Tuning a nanobody against a Desulfosarcina GST N-terminal domain-containing protein

An arginine on a helix is the landmark of this site, offering a positive charge, a long stem to pack against and a backbone open to hydrogen bonding. It belongs to the target, a GST N-terminal domain-containing protein from Desulfosarcina.

The target sequence, possibly one domain of the protein: MLYCPEADATPITLYGLQTCGHCKSVRKLLRERRVPFRTIFVDMLIGESRNDTLRQLKRINPTLSFPMLIVGNQIIVGFKPADIENALAALPKQ

The starting nanobody: QVQLVESGGGLVQVGGSLRLSCVVSGSGVTLLLIGWYRQAPGKRREMVADINSNGDTYYAGSVKGRFTISRDNAKKTSYLQMNNVKPEDTGVYYCRLFLGGTYWGQGTQVTVSS

This is the structural model for those sequences.
């Protein structure tokens, strides 16, 4: 589900790898909570798009480790259910 | 919707100074990673400076020591202080916000004249 203008929320974005089990666990949690999100598999990116994306990710997370879930201003690395729940609760309500 | 508006561009003499501002608007927006890019005619858009939410800064080698990026979270604004400008600094300067995705401003022209 795309965010509507009246909801005007920054997209929740998961950066991950196709074969990463923790990435699957994060996605499962978000789906169970019925949270709209998008996934970008960095191992599927090519060329300048890949280089640019990795550069930006490294600047917000220098370890460049995945999964990396961006919720507002918060970055959650790995499968950390409590941190994910807290970040979701901190988002502005509709 | 997220909007980025640059200002402060113009004509500046070689060796002079100019300060660019980028004001970000939009409900719920935060400045996770905000920066400045530039593009000269016939060239690719290149990174100039970035600043993350922790205040860590990153600079292109060509501007290090001359340009300073900063941010004001309360005003949702990034600044680029350009000192000792050179002819090669001429170009359109774009503000970029990375916040789960990328948002670009429309750009502001900087022209360095002798």
């Amino acid at each position: 589900m795309l965010y509507c203008p009246e909801a005007d929320a920054t997209p929740i974005t998961l950066y991950g790898l196709q074969t990463c089990g923790h990435c699957k666990s994060v996605r499962k949690l978000l789906r169970e909570r019925r949270v709209p999100f998008r996934t970008i598999f960095v191992d599927m990116l090519i060329g300048e798009s890949r280089n640019d994306t990795l550069r930006q990710l490294k600047r917000i997370n220098p370890t460049l480790s995945f999964p990396m879930l961006i919720v507002g201003n918060q970055i959650i690395v790995g499968f950390k259910p409590a941190d994910i729940e807290n970040a979701l609760a901190a988002l502005p309500k509709q | 919707q997220v909007q980025l508006v640059e200002s402060g561009g113009g004509l500046v003499q070689v060796g002079g100074s100019l300060r660019l501002s980028c004001v970000v608007s939009g409900s719920g927006v935060t400045l996770l990673l905000i920066g400045w890019y530039r593009q000269a005619p016939g060239k690719r858009r290149e990174m100039v400076a970035d600043i993350n939410s922790n205040g860590d800064t990153y600079y292109a080698g060509s501007v290090k020591g001359r340009f300073t990026i900063s941010r004001d979270n309360a005003k949702k604004t990034s600044y680029l202080q350009m000192n000792n400008v050179k002819p090669e600094d001429t170009g359109v300067y774009y503000c970029r916000l990375f916040l789960g995705g990328t948002y670009w401003g429309q750009g502001t022209q900087v022209t360095v004249s002798s």

Nothing here is measured in a lab: the structures and the effect of each edit are all computed predictions. Numbering is sequential along each chain and follows no antibody scheme.

That arginine is target R59. From the binder's CDR2, D50 forms a salt bridge with it, N52 hydrogen-bonds to its backbone and Y58 lies against it. In CDR1, L33 rests on target Q56, R59 and I60, while L32 covers a largely hydrophobic patch of I60, I70, N73 and I75. In CDR3, R96 pairs with target D52, and F98 nestles between helix and strands. Each candidate is compared with the baseline, the best design so far, and all edits are to the binder.

Predicted binding to the target, given L32I+L33E in CDR1, drops sharply. No reliable pose emerges, so the new contacts are unknown. Reshaping one leucine and replacing its neighbour with a charge may spoil their packing, but this candidate cannot separate the two effects.

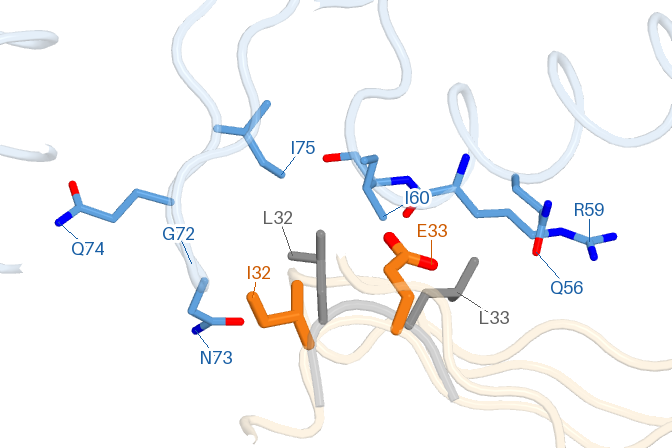
L32I+L33E is overlaid on the baseline pose near target Q56, R59, I60 and I75, with old side chains gray, new ones orange and target residues blue. Only one of the repeated predictions is pictured each time, with dashes for its possible hydrogen bonds; the text follows the consensus of the predictions, so the two can differ.

In this binder, T30S+G100A is predicted to boost binding. In CDR1, residue 30 trades packing on target N73 for a hydrogen bond to the G72 backbone. In CDR3, residue 100 trades backbone hydrogen bonds to target T13, Y15 and R38 for packing on P11. The pose also shifts, letting the backbone of binder L31 bond to target N73, so the gain may reflect the whole rearrangement. Both edits enter the baseline.

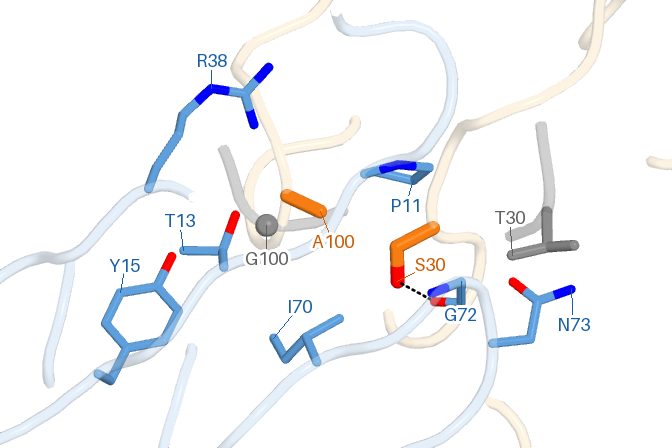
T30S+G100A is shown with target P11, T13, G72 and N73.

From what the model says, L99G in CDR3 likely enhances binding. Glycine gives up the leucine's contacts with target Q56, I60 and I70 but keeps the backbone hydrogen bond to Y15. Meanwhile binder L32, R96 and F98 gain packing on target I75, Q56 and L57, respectively. Removing a side chain may let others settle in. L99G is carried forward.

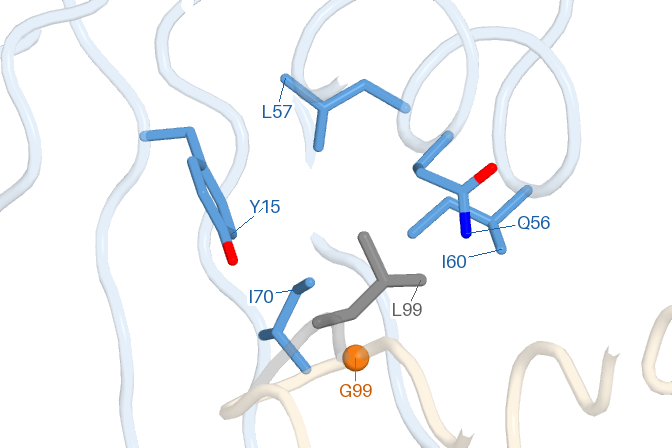
L99G is shown with target Y15, Q56, I60 and I70.

For G99F, the computed result is much weaker binding. The ring reaches target P11 and G72, but the bond to Y15 disappears, as do those from binder S30 and L31 to the target's G72–N73 loop. Bulk here seems to displace more than it adds, and glycine stays.

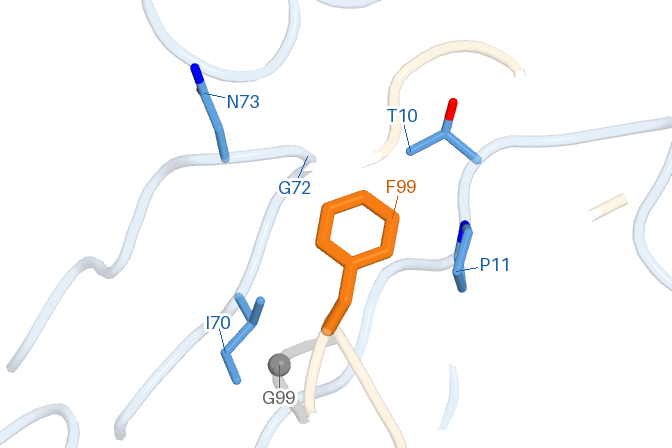
G99F appears beside target P11, G72 and N73.

Modelled binding, given S30Y in CDR1, stays about level. Tyrosine loses the hydrogen bond to target G72 and instead lies across P11, G72, N73 and L91, while binder F98 leaves target I60. Gains and losses plausibly cancel, and the baseline keeps serine.

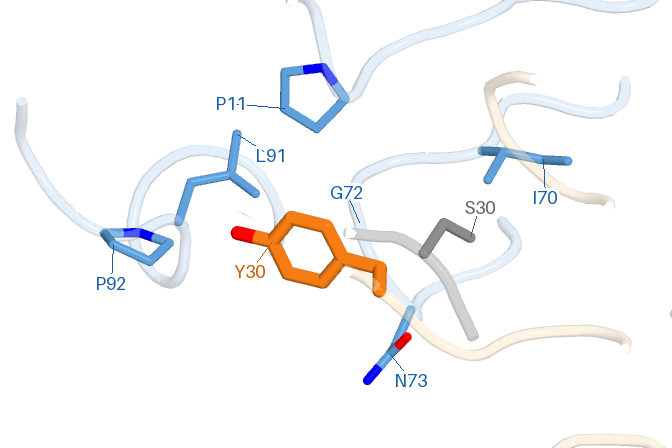
S30Y appears with target P11, G72, N73 and L91.

In this binder, F98S+A100S in CDR3 makes little difference to predicted binding. The ring's packing on target Y15, Q56, L57 and I60 gives way to a serine hydrogen bond to Q56. Binder S100 keeps the baseline's contacts with target P11 and T13, adding packing on I12 and I70 and hydrogen bonds to T10 and R38. One edit may compensate for the other; neither is kept.

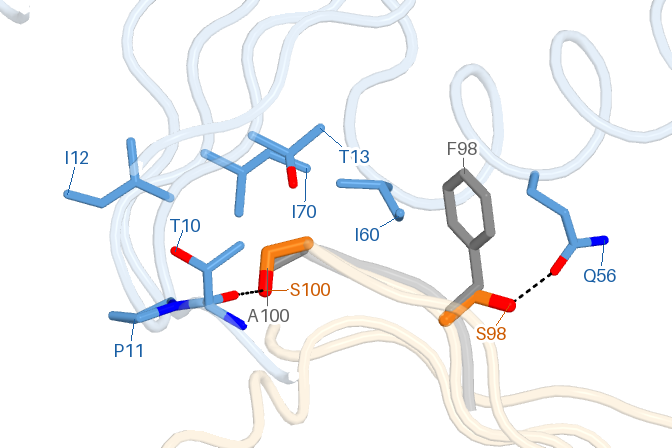
F98S+A100S is drawn with target T10, P11, Q56 and I70.

According to the model, G101S in CDR3 likely has little effect on binding. Glycine only grazes target R38, whereas serine hydrogen-bonds to the T10 backbone, and binder A100 gains contact with target I70. The new bond may simply replace one to water. The baseline is unchanged.

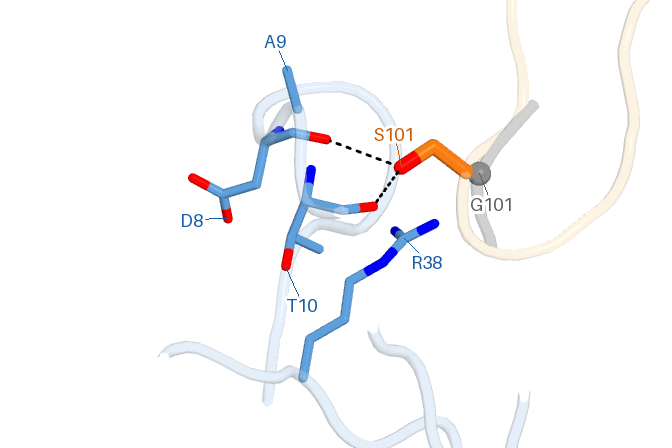
G101S is shown near target D8, T10 and R38.

Computed for T57F+G99D: far weaker binding. Residue 57 in CDR2 hardly reaches target R59 before or after, while residue 99 loses its backbone bond to target Y15. Suspicion falls on the aspartate, since glycine also outperforms leucine and phenylalanine there, though T57F may contribute. Both edits are dropped.

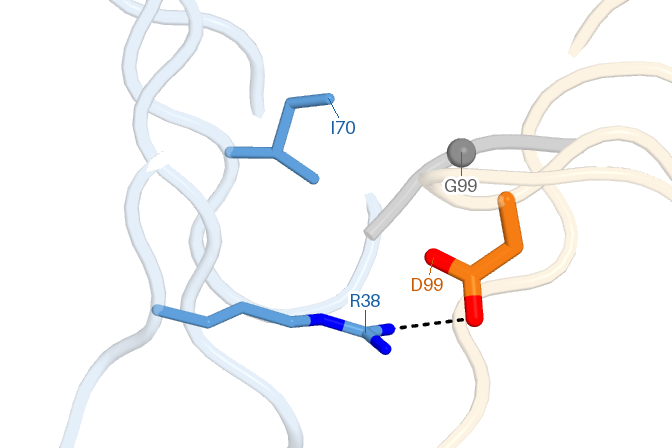
G99D is shown with target R38 and I70.

Predicted binding, given Y103I in CDR3, holds roughly steady. Tyrosine leans on target D8 and bonds to its backbone; isoleucine makes no lasting contact, although binder A100 again picks up target I70. The D8 contact appears dispensable, but the edit is not adopted.

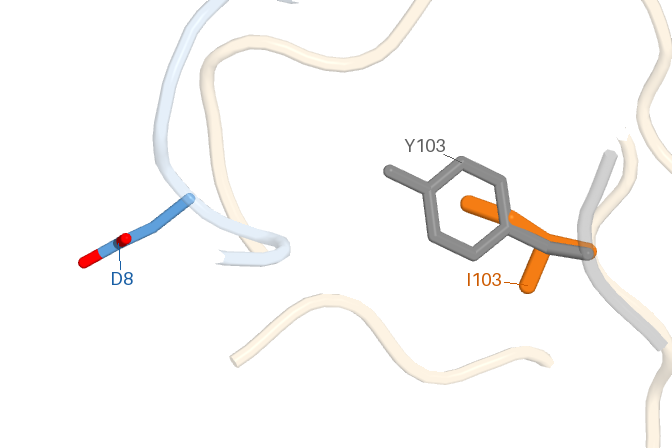
Y103I is drawn with target D8.

In this binder, L31Q+L33M in CDR1 greatly reduces predicted binding. In the baseline, L31 bonds through its backbone to target N73, and L33 rests on target Q56 and R59. The candidate cannot be placed with confidence, so no new contacts explain the loss. Both leucines stay.

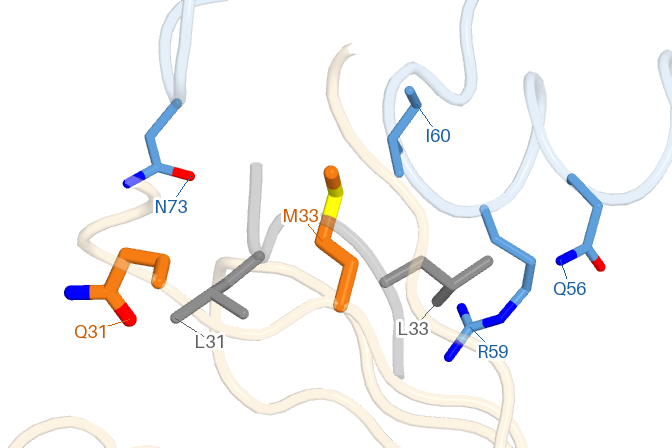
L31Q+L33M is overlaid on the baseline pose beside target Q56, R59, I60 and N73.

The model suggests that L32M+L33A likely diminishes binding severely. Again the pose is uncertain. Alanine may be too short to replace leucine against target Q56 and R59, or methionine may fit the isoleucine patch poorly. Every candidate without a reliable pose so far alters L33, though never alone. The baseline stands.

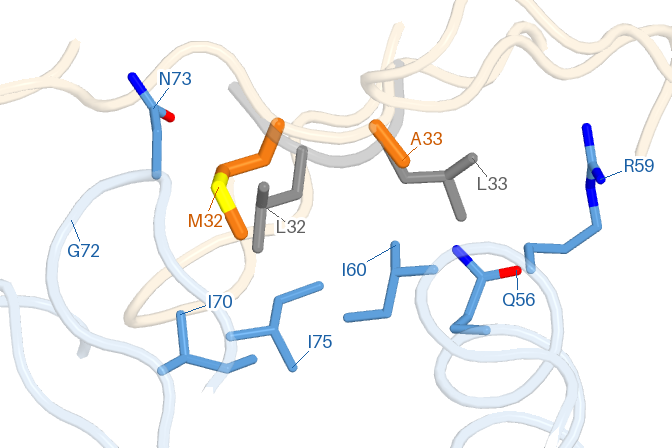
L32M+L33A is overlaid on the baseline pose near target Q56, R59, I60, I70 and I75.

For Y58I+G101R, the computation gives tighter binding. In CDR2, isoleucine takes over the tyrosine's packing on target R59. In CDR3, arginine adds contact with target P11, and neighbouring A100 gains target I70. The arginine also sits near the like charge of target R38, so improved packing may outweigh some repulsion. Neither edit can be credited alone, and both join the baseline.

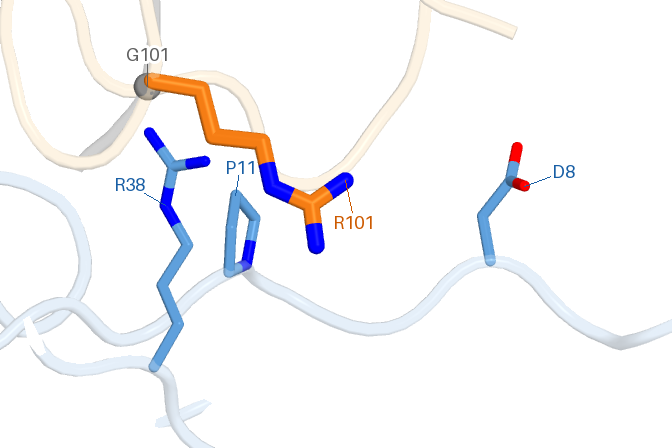
G101R is shown with target D8, P11 and R38.

Expected binding, given S27T+L32V in CDR1, stays about level. Residue 27 loses only a marginal contact with target D8. The shorter valine misses target I70 but still covers I60, N73 and I75, which apparently suffices, and binder A100 gains a backbone bond to target R38. Neither edit is retained.

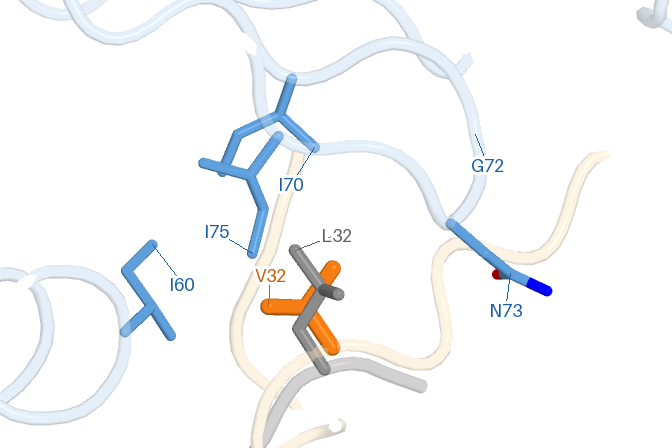
L32V appears with target I60, I70, N73 and I75.

In this binder, S27T+L32I leaves predicted binding essentially unaltered. Residue 27 remains at the fringe, and isoleucine keeps all the leucine's partners. This tolerance points to L33E as the likelier cause of the first candidate's loss, although the baseline has since changed. These edits are also set aside.

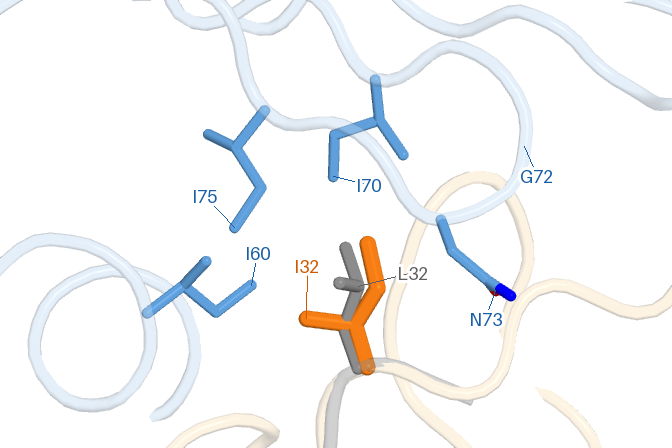
L32I appears with target I60, I70, N73 and I75.

From what the model says, I51Y+N52A in CDR2 likely weakens binding a great deal. Alanine cannot make the asparagine's hydrogen bond to the target R59 backbone, and binder D56 loses its own backbone bond to R59. Residue 51 has little target contact either way, but tyrosine could disturb the loop, so the cause may be shared. The candidate is discarded.

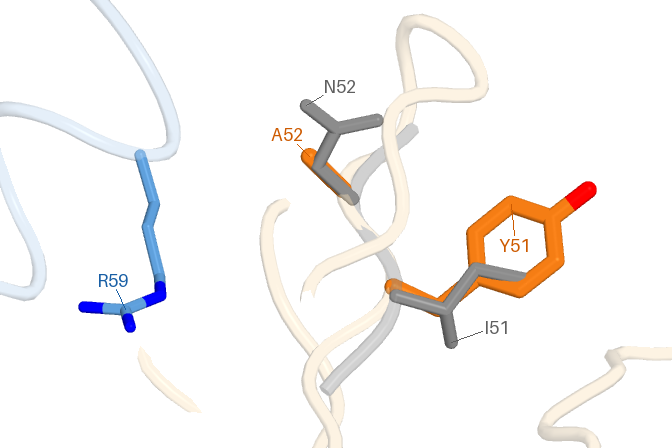
I51Y+N52A is drawn with target R59.

Computed for T57G+I58N in CDR2: largely unaltered binding. Residue 57 still only brushes target R59, and asparagine lies against that arginine as isoleucine does. Position 58 therefore seems not to need a hydrophobic side chain. The baseline remains.

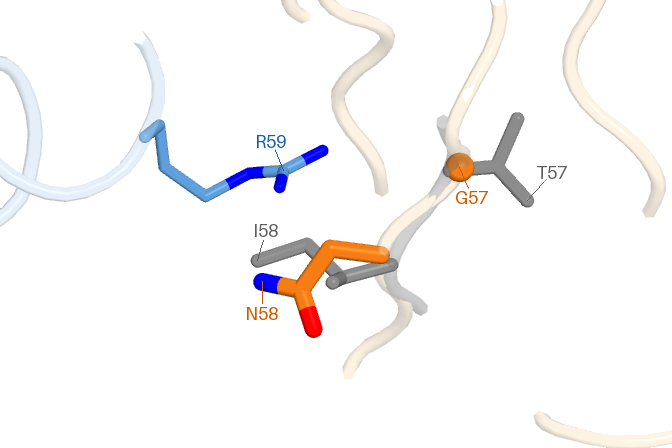
T57G+I58N is drawn with target R59.

The best design overall carries T30S+Y58I+L99G+G100A+G101R. It has a confidently modelled interface and is predicted to bind far better than the starting nanobody.

Its sequence: QVQLVESGGGLVQVGGSLRLSCVVSGSGVSLLLIGWYRQAPGKRREMVADINSNGDTIYAGSVKGRFTISRDNAKKTSYLQMNNVKPEDTGVYYCRLFGARTYWGQGTQVTVSS

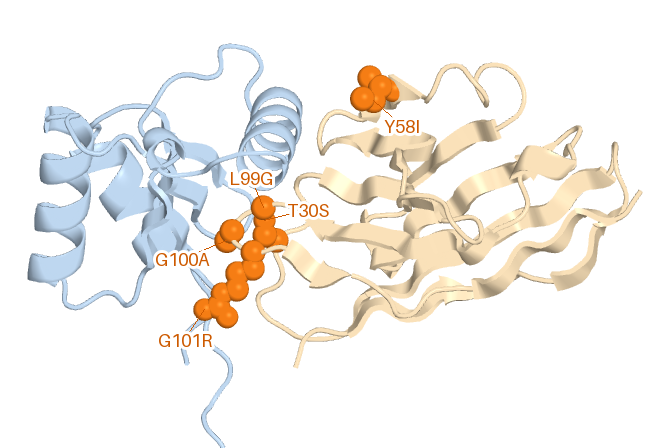
The final complex shows the target in pale blue and the binder in pale orange, with side chains that differ from the start as orange spheres.

Against this target, the predictions favor a binder that surrounds R59 and covers the neighbouring isoleucines. On the binder, that means keeping leucine at 33 and asparagine at 52, though the evidence for both comes from paired edits, and a branched hydrophobic residue at 32, where leucine, isoleucine and valine all serve. The salt bridges from binder D50 and R96 are present in both the starting and final designs but go untested.

Along the target's strands and loops, the predictions favor close backbone contact, most clearly with glycine at binder position 99. Small residues suit 100, and arginine is accommodated at 101. Positions 30, 58 and 103 allow variety, and even F98 can give way to serine when A100S accompanies it. The changes to avoid are bulk or negative charge at 99, replacement of L33, and edits that break CDR2's hydrogen bonds to target R59.